Reshaping a nanobody interface against an Alteromonadaceae transporter

A surface that mixes oily helical side chains with polar groups and exposed loop backbone asks two things of a binder: to cover the nonpolar patches, and to leave the polar atoms with partners or access to water. The site considered here, on a transporter from Alteromonadaceae, posed that problem to a nanobody. All structures were generated by computer, and the effects on binding were predicted from them, not measured.

Target sequence: MDIALFSSMVLFAFVMAGTPGPNNMLLTFSGANFGYKRSVPQMAGIPTGIATMILLMGLGLSWVFQQYPSLQWTLKILGSAYLLYLALRILRQSQLAKQQMAKPLSFFESLGFQYLNPKAWMMTSSAVASFALPGEAYWESIWALVLTFFLVNPVTGSIWVSFGKFIARWLSAPIARQRFNITMSFLTAGCVVLLWV

Starting nanobody sequence: EVQLLESGGGEVQPGGSLRLSCAASGFTIEYVNMSWYRQAPGKQREWVSTINKVGSIYYAESVKGRFTISRDNAKNTLYLQMSSLRAEDTAVYYCAKSVPEKYGFLTVKITYWGQGTLVTVKP

Folding the sequences together gives this model.
């Protein structure tokens, strides 16, 4: 694997993982409400899920999607439902005086969400379609993509969690925090639109 | 319309050389992955060489050191310089374009093939 290909993989991963989307909205919320340390399991679930999805795409899973077009519709529906659930969970946190039920996504919730997130499928399918090498170097290139996203996702995730943590400096008043949480709920629900365009 | 026109095939003695050309139209070869494949009679099509969009070059082990892939971006043409040809190199050689294309929210690799040019290495 040459440096030019690896540099292209890294740039691709930064752009795709760093752009606004469901994961980054949820990480911003988590950073603002729970801080960096409590968000680490959620952040770790993302690269783990993406890595497994890249491996599945490398095994030829994209062919299955082509044979069964309804799978994309199913993922859009399930992803929409889960995003609305998470948006509601965020909204209920802003309405409850006691934060007894509030917690960040667990490692396994975050990992599983990647499979319900069409952006994650778009990202992993694009990575494999764009960068997988033919012939004997195929699996070397797939593992290079896995490594690339595994290294890049924590960086982009940390940026978004830290952005949320920085915003928290302005949320000392309960009304300000409530407005932020309602906004994040609406942004998370708004990501449903991205699944259907 | 994407078109790939291979040329330069023919008969050659063992140890000889040929240069295959693939004239591309409908797209710019500089920005896509371009490959050579070959198919011997009665066998499956096999990958020979690739030059990717960033200029990195890859070869199958069976042809490494004997074949050289190159491109001329000004002529929009892909080349395969074949040297030290052997009887087992006898095949129809295909030029191929591979691009990522959208399929719903997924991206899949789509391959476009040329008509092929026959290379025969006489025993």
């Amino acid at each position: 694997m040459d440096i030019a290909l690896f540099s292209s993989m890294v740039l691709f991963a930064f752009v795709m993982a760093g752009t606004p989307g469901p994961n980054n909205m949820l990480l911003t919320f988590s950073g603002a409400n729970f801080g960096y340390k409590r968000s680490v399991p959620q952040m770790a679930g993302i690269p783990t899920g993406i890595a497994t999805m890249i491996l599945l795409m490398g095994l030829g899973l994209s062919w299955v999607f082509q044979q069964y077009p309804s799978l994309q519709w199913t993922l859009k529906i399930l992803g929409s439902a889960y995003l609305l659930y998470l948006a509601l969970r965020i909204l209920r946190q802003s309405q409850l005086a006691k934060q007894q039920m509030a917690k960040p996504l667990s490692f396994f919730e975050s990992l599983g969400f990647q499979y319900l997130n069409p952006k994650a499928w778009m990202m992993t399918s694009s990575a494999v379609a764009s960068f997988a090498l033919p012939g004997e170097a195929y699996w070397e290139s797939i593992w290079a993509l896995v490594l690339t996203f595994f290294l890049v996702n924590p960086v982009t995730g940390s940026i978004w969690v830290s952005f949320g943590k920085f915003i928290a400096r302005w949320l000392s008043a309960p009304i300000a925090r409530q407005r932020f949480n309602i906004t994040m709920s609406f942004l998370t629900a708004g990501c449903v639109v991205l699944l259907w365009v | 319309e994407v078109q790939l026109l291979e040329s330069g095939g023919g008969e050659v003695q063992p140890g000889g050389s040929l240069r295959l050309s693939c004239a591309a139209s409908g797209f710019t070869i500089e920005y896509v992955n371009m490959s050579w494949y070959r198919q011997a009679p009665g066998k499956q099509r096999e990958w020979v060489s690739t030059i990717n969009k960033v200029g990195s070059i890859y070869y199958a082990e069976s042809v490494k050191g004997r074949f050289t892939i190159s491109r001329d971006n000004a002529k929009n043409t892909l080349y395969l310089q074949m040297s030290s040809l052997r009887a087992e190199d006898t095949a129809v050689y295909y030029c191929a374009k591979s691009v990522p294309e959208k399929y719903g929210f997924l991206t899949v690799k789509i391959t476009y093939w040329g008509q092929g040019t026959l290379v025969t290495v006489k025993p």

Numbering runs sequentially along each chain, not by an antibody scheme. At the start, the nanobody's CDR3 loop lay against the target's helices, while CDR2 and nearby framework residues met target Asp2 and the loop from Leu133 to Glu136. Each candidate introduced substitutions into the working design, the best nanobody so far, and these were kept only if it came out ahead.

The first candidate carried Y103H in CDR3. Tyr103 had rested against target Gln66 and made a backbone hydrogen bond to target Gln72. The prediction was essentially unchanged. Histidine kept both contacts, suggesting that a smaller ring could do the same job.

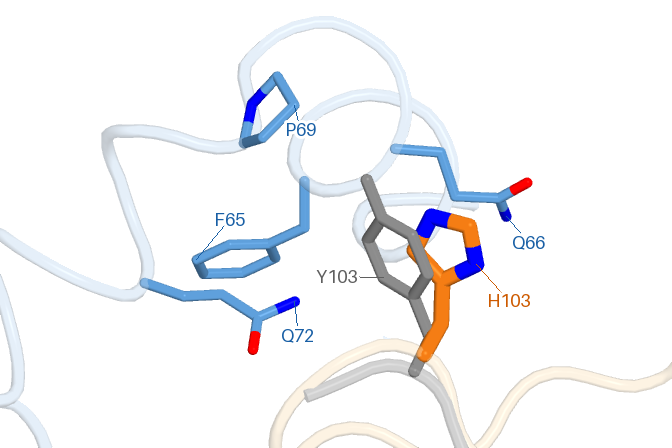
Y103H beside target Gln66 and Gln72, with the old side chain gray, the new one orange and target residues blue. The close-ups each come from a single predicted structure, whose polar contacts are dashed; the description keeps to bonds found in a majority of the models.

G104D and T107V came together. Gly104 had grazed target Gln72, while Thr107 hydrogen-bonded to target Ser126 and, through its backbone, Ser125. The pair finished level in the prediction. Asp104 formed a salt bridge with target Lys76, but valine gave up the Ser126 hydrogen bond and two neighboring backbone bonds to Gln72 disappeared, so gains and losses may have cancelled.

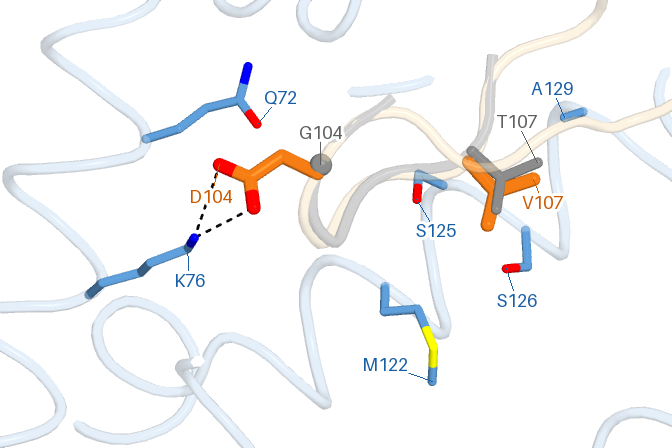
G104D and T107V with target Gln72, Lys76, Ser125 and Ser126.

Next, L106I was paired with T107L. Leu106 had touched target Phe65, Gln72, Trp121 and Ser125, beside Thr107 and its bonds to the two serines. The modelled interface improved, and this became the working design. Ile106 exchanged Gln72 for target Ser62, Leu107 kept the backbone bond but lost the side-chain one, and nanobody Phe105 reached Phe65. Better nonpolar fit may have outweighed the lost hydrogen bond, though neither substitution could be credited alone.

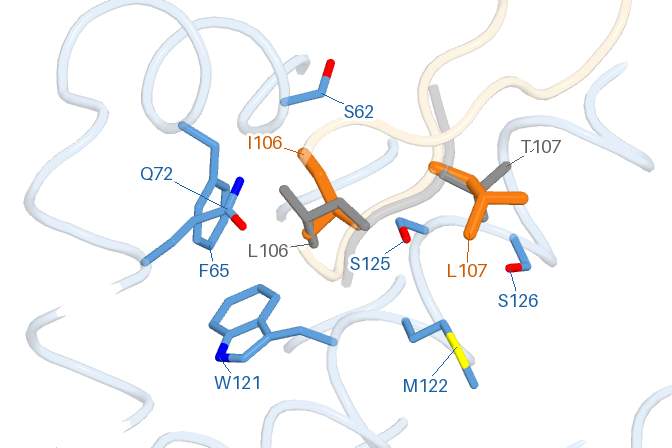
L106I and T107L with target Ser62, Phe65, Trp121, Ser125 and Ser126.

Another candidate combined Y58R in CDR2 with G104H. Tyr58 had leaned on target Leu133, and Gly104 only skimmed target Gln72. Predicted binding stayed about the same. Arg58 retained Leu133 and bonded to the backbone of target Pro134, while His104 met target Pro69 and Gln72. Nanobody Val54 lost contact with target Ala4 and Leu5, perhaps offsetting these additions.

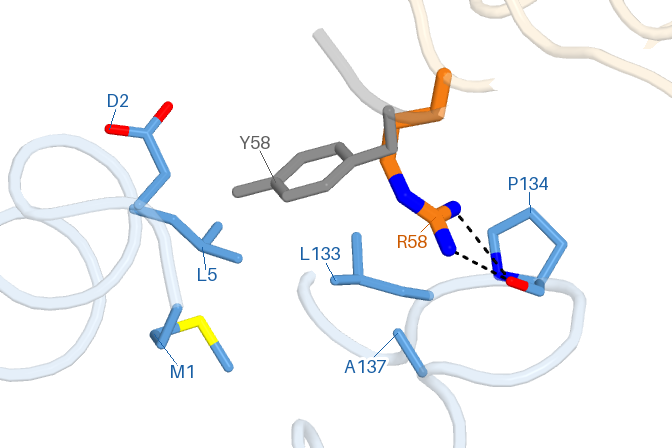
Y58R near target Asp2, Leu5, Leu133 and Pro134.

K109F replaced a CDR3 lysine lying against target Ala129. This candidate was expected to be a far weaker binder. Phenylalanine still touched Ala129, and contacts elsewhere were both gained and lost, leaving the size of the drop unexplained. Possibly a rigid, oily ring suited the nearby polar backbone poorly.

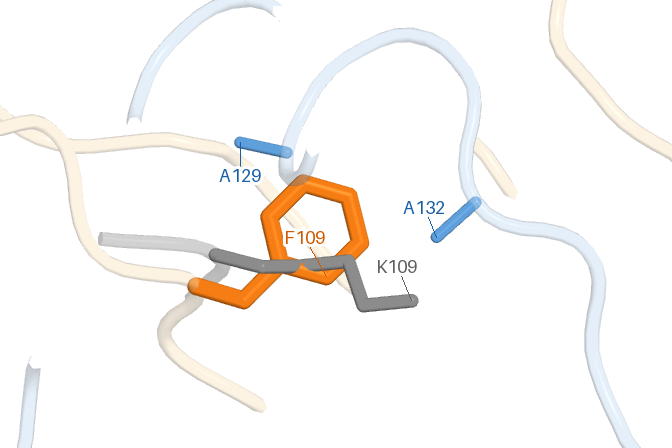
K109F beside target Ala129 and Ala132.

K109Q changed the same lysine on target Ala129 to a neutral amide. The modelled interface held steady. Glutamine kept the contact and hydrogen-bonded to that alanine's backbone. Positive charge therefore seemed dispensable here, provided the side chain remained flexible and polar.

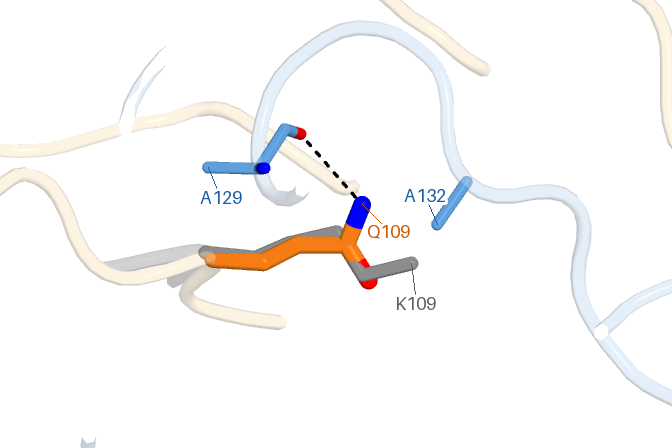
K109Q beside target Ala129 and Ala132.

N33D and F105I were then combined. Asn33, in CDR1, had bonded to the backbone of target Ser130, and Phe105 sat among target Phe65, Gln72, Leu75, Lys76, Pro118 and Trp121. The prediction showed little difference. Asp33 lost its bond, but nanobody Lys53 supplied one to the same residue's backbone. Ile105 no longer reached Phe65 or Trp121 yet kept the rest, suggesting that an aliphatic group could cover enough of this pocket.

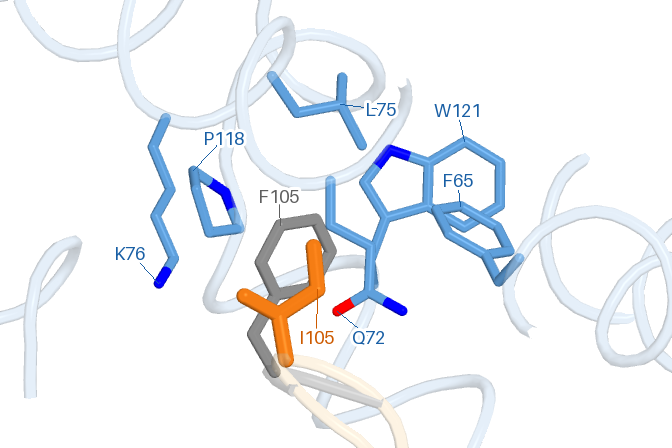
F105I among target Phe65, Leu75, Lys76, Pro118 and Trp121.

F105Q, on its own, put an amide in place of the ring that occupied this pocket. The modelled interface deteriorated sharply. Gln105 preserved the backbone bond to target Gln72 but otherwise rested only against target Lys76. Unlike isoleucine, it let go of target Leu75 and Pro118, pointing to lost nonpolar burial as the likely cost.

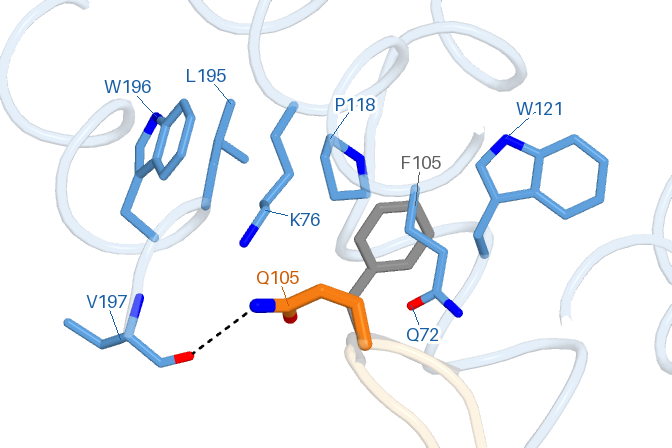
F105Q with target Gln72, Lys76, Pro118 and Trp121.

In CDR2, T50V accompanied S56K. Thr50 had lightly brushed target Pro134, and Ser56 hydrogen-bonded to target Asp2. The candidate came out behind in the prediction. Val50 settled against Pro134 and Lys56 formed a salt bridge with Asp2, while nanobody Asn33 lost its bond and Val54 left target Ala4. The cause was unclear, although a salt bridge does not always repay the cost of stripping water from its charges.

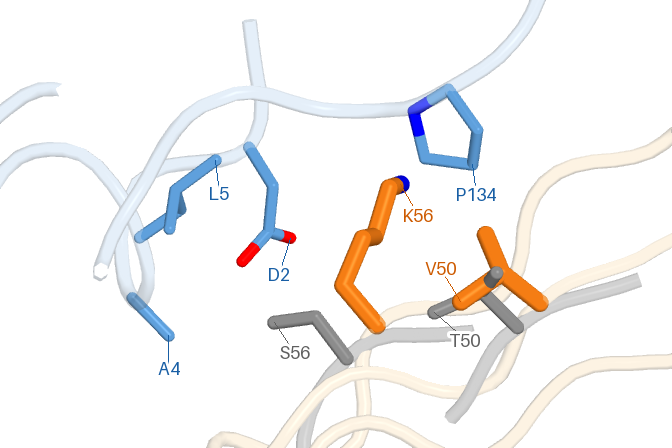
T50V and S56K with target Asp2, Ala4, Leu5 and Pro134.

N33D returned alongside I106F. Asn33 had bonded to target Ser130, and Ile106 fitted against target Ser62, Phe65, Trp121 and Ser125. A weaker binder was expected. Nanobody Lys53 again took over the Ser130 bond. Phe106 reached target Met57 and Gln72, but nanobody Tyr103 lost its bond to Gln72 and Phe105 lost Phe65. The larger ring may have crowded its neighbors, though its effect was not isolated.

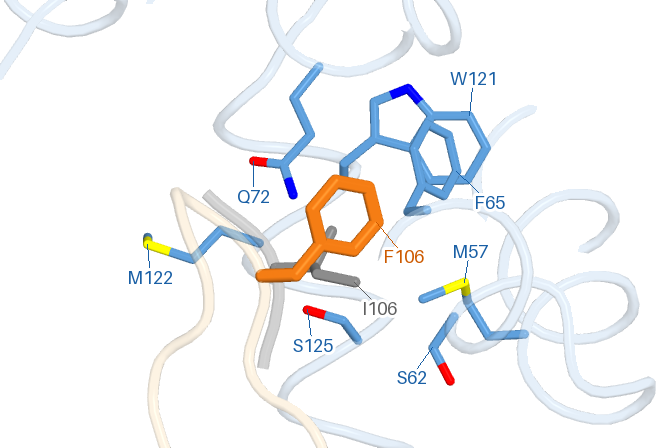
I106F among target Met57, Ser62, Phe65, Gln72 and Trp121.

N33M changed only the asparagine bonded to the backbone of target Ser130. It came out ahead in the prediction and joined the working design. Methionine made just glancing contacts with target Ser130, Ala132, Leu133 and Pro134, while nanobody Thr50 engaged Pro134 and nanobody Glu61 engaged target Glu136. The benefit may have come indirectly, from better seating of this target loop.

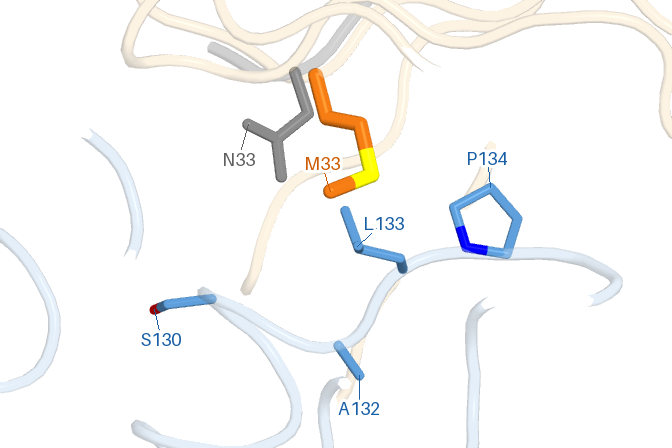
N33M beside target Ser130, Ala132, Leu133 and Pro134.

M33Q with F105Q altered both that lightly touching methionine and the phenylalanine in the helical pocket. The modelled interface deteriorated. Gln33 stayed in faint contact with the loop, and Gln105 bonded to the backbone of target Leu195 but again shed most pocket contacts. This agreed with F105Q alone and left the effect of Gln33 uncertain.

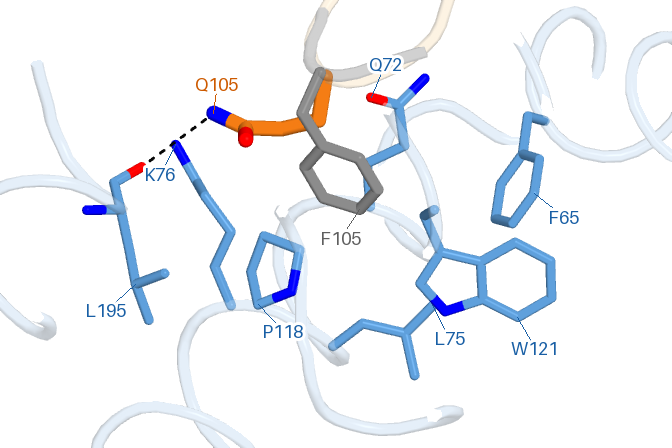
F105Q with target Phe65, Leu75, Lys76, Trp121 and Leu195.

Y103Q replaced a tyrosine that now both lay against target Gln66 and bonded to its backbone. The candidate drew level in the prediction. Glutamine lost those contacts and kept only the backbone bond to target Gln72, implying that the ring contributed little.

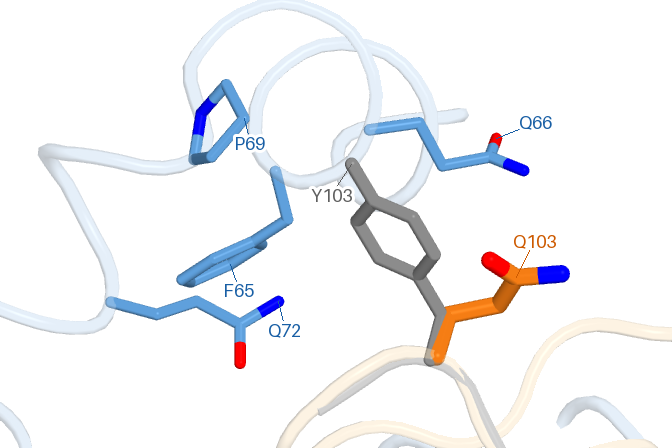
Y103Q beside target Gln66, Pro69 and Gln72.

N52F enlarged a CDR2 residue that had scarcely reached target Leu5 and Leu133. Expected binding was neither stronger nor weaker. The ring contacted both, plus target Phe131, but nanobody Thr50, Lys53 and Val54 each lost a contact. It seemed to redistribute the packing more than add to it.

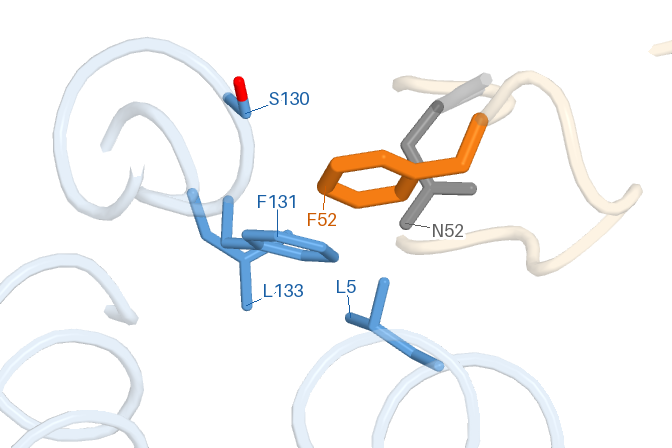
N52F among target Leu5, Phe131 and Leu133.

N52V was tested with L107P. Asn52 had sat at the fringe of target Leu5 and Leu133, while Leu107 touched target Ser126 and made a backbone bond to target Ser125. The modelled interface was about as good as before. Val52 remained peripheral. Proline, which has no backbone NH, lost the Ser125 bond but reached target Met122, and nanobody Ile106 gained a bond to target Gln72, possibly in partial compensation.

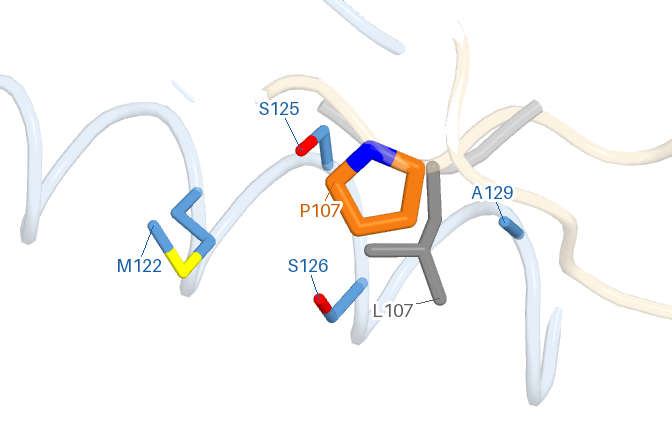
L107P beside target Met122, Ser125 and Ser126.

Y103S and L107W shrank the residue on target Gln66 and enlarged the one on target Ser126. The prediction hardly moved. Ser103 released Gln66, Trp107 lay across target Ser125 and Ser126, and both kept their backbone bonds. The two positions appeared tolerant of changes in size, at least in combination.

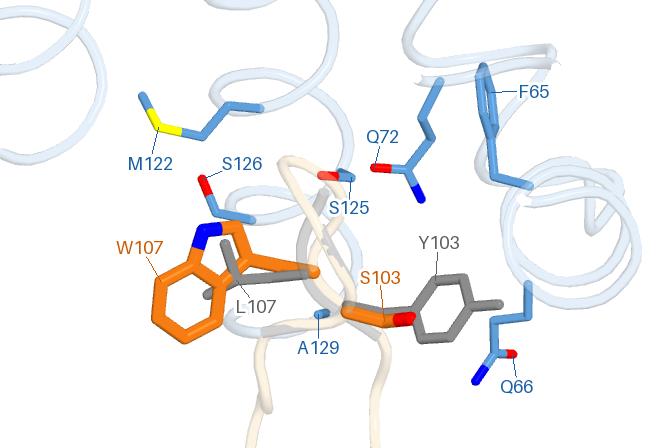
Y103S and L107W with target Gln66, Gln72, Ser125 and Ser126.

S35A removed a CDR1 hydroxyl from a residue in marginal contact with target Pro134. The candidate was expected to bind much as the working design did. Alanine made no lasting target contact, consistent with a minor role for this position.

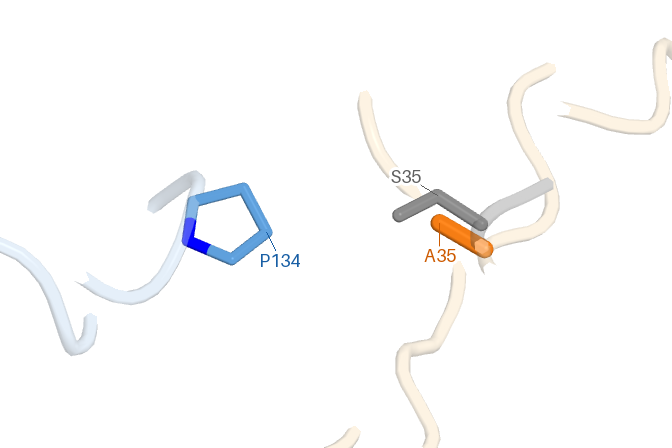
S35A near target Pro134.

N52V was also tried alone, replacing the asparagine at the edge of target Leu5 and Leu133. The modelled interface improved, and the substitution was kept. Valine itself still only brushed those residues, but nanobody Tyr58 gained contact with Leu5 and hydrogen bonds to target Asp2, while nanobody Lys53 and Val54 each lost a contact. A compact nonpolar group may have helped its neighbors settle, although phenylalanine had also brought Tyr58 new contacts without a net gain. In the earlier pairing, L107P had probably masked this benefit.

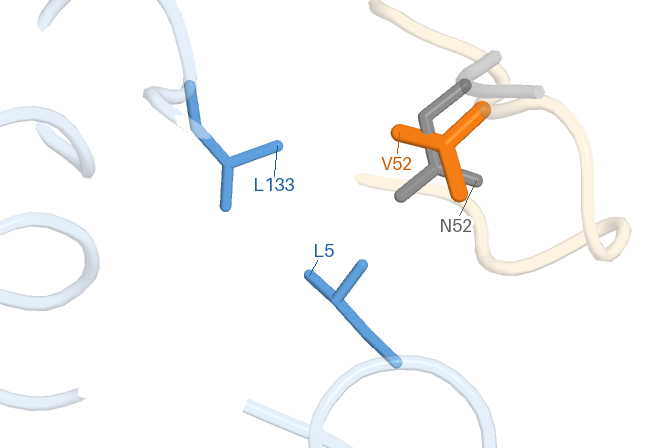
N52V beside target Leu5 and Leu133.

That candidate was the best of the series. It carried N33M, N52V, L106I and T107L, had a confidently modelled interface, and came out far ahead of the starting nanobody in the prediction.

Final nanobody sequence: EVQLLESGGGEVQPGGSLRLSCAASGFTIEYVMMSWYRQAPGKQREWVSTIVKVGSIYYAESVKGRFTISRDNAKNTLYLQMSSLRAEDTAVYYCAKSVPEKYGFILVKITYWGQGTLVTVKP

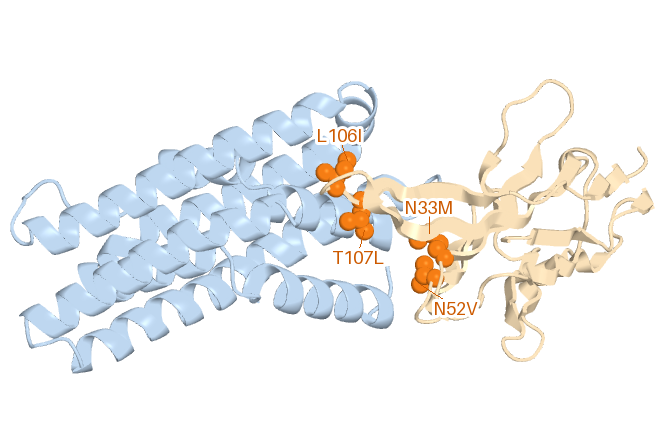
The final complex, with the target pale blue, the nanobody pale orange and the side chains that differ from the start as orange spheres.

Against this target, the predictions favored a nonpolar CDR3 core on the helices. Nanobody position 105 called for a hydrophobic side chain reaching target Leu75 and Pro118, with phenylalanine retained and isoleucine tolerated in a pair. Ile106 and Leu107 were favored together, and position 109 suited a flexible polar residue such as lysine or glutamine. Near the target's Leu133 loop and amino terminus, the models preferred methionine at nanobody position 33 and compact valine at 52, with nanobody Trp47, Thr50, Ser56, Tyr58 and Glu61 providing much of the direct contact. Positions 35, 103 and 104 appeared permissive.

The predictions argued most strongly against glutamine at 105 and phenylalanine at 109, and also against the pairs N33D with I106F and T50V with S56K. Added bulk or a new salt bridge was no assurance of a predicted gain. The favored designs used moderately sized nonpolar side chains that appeared to fit well with their neighbors.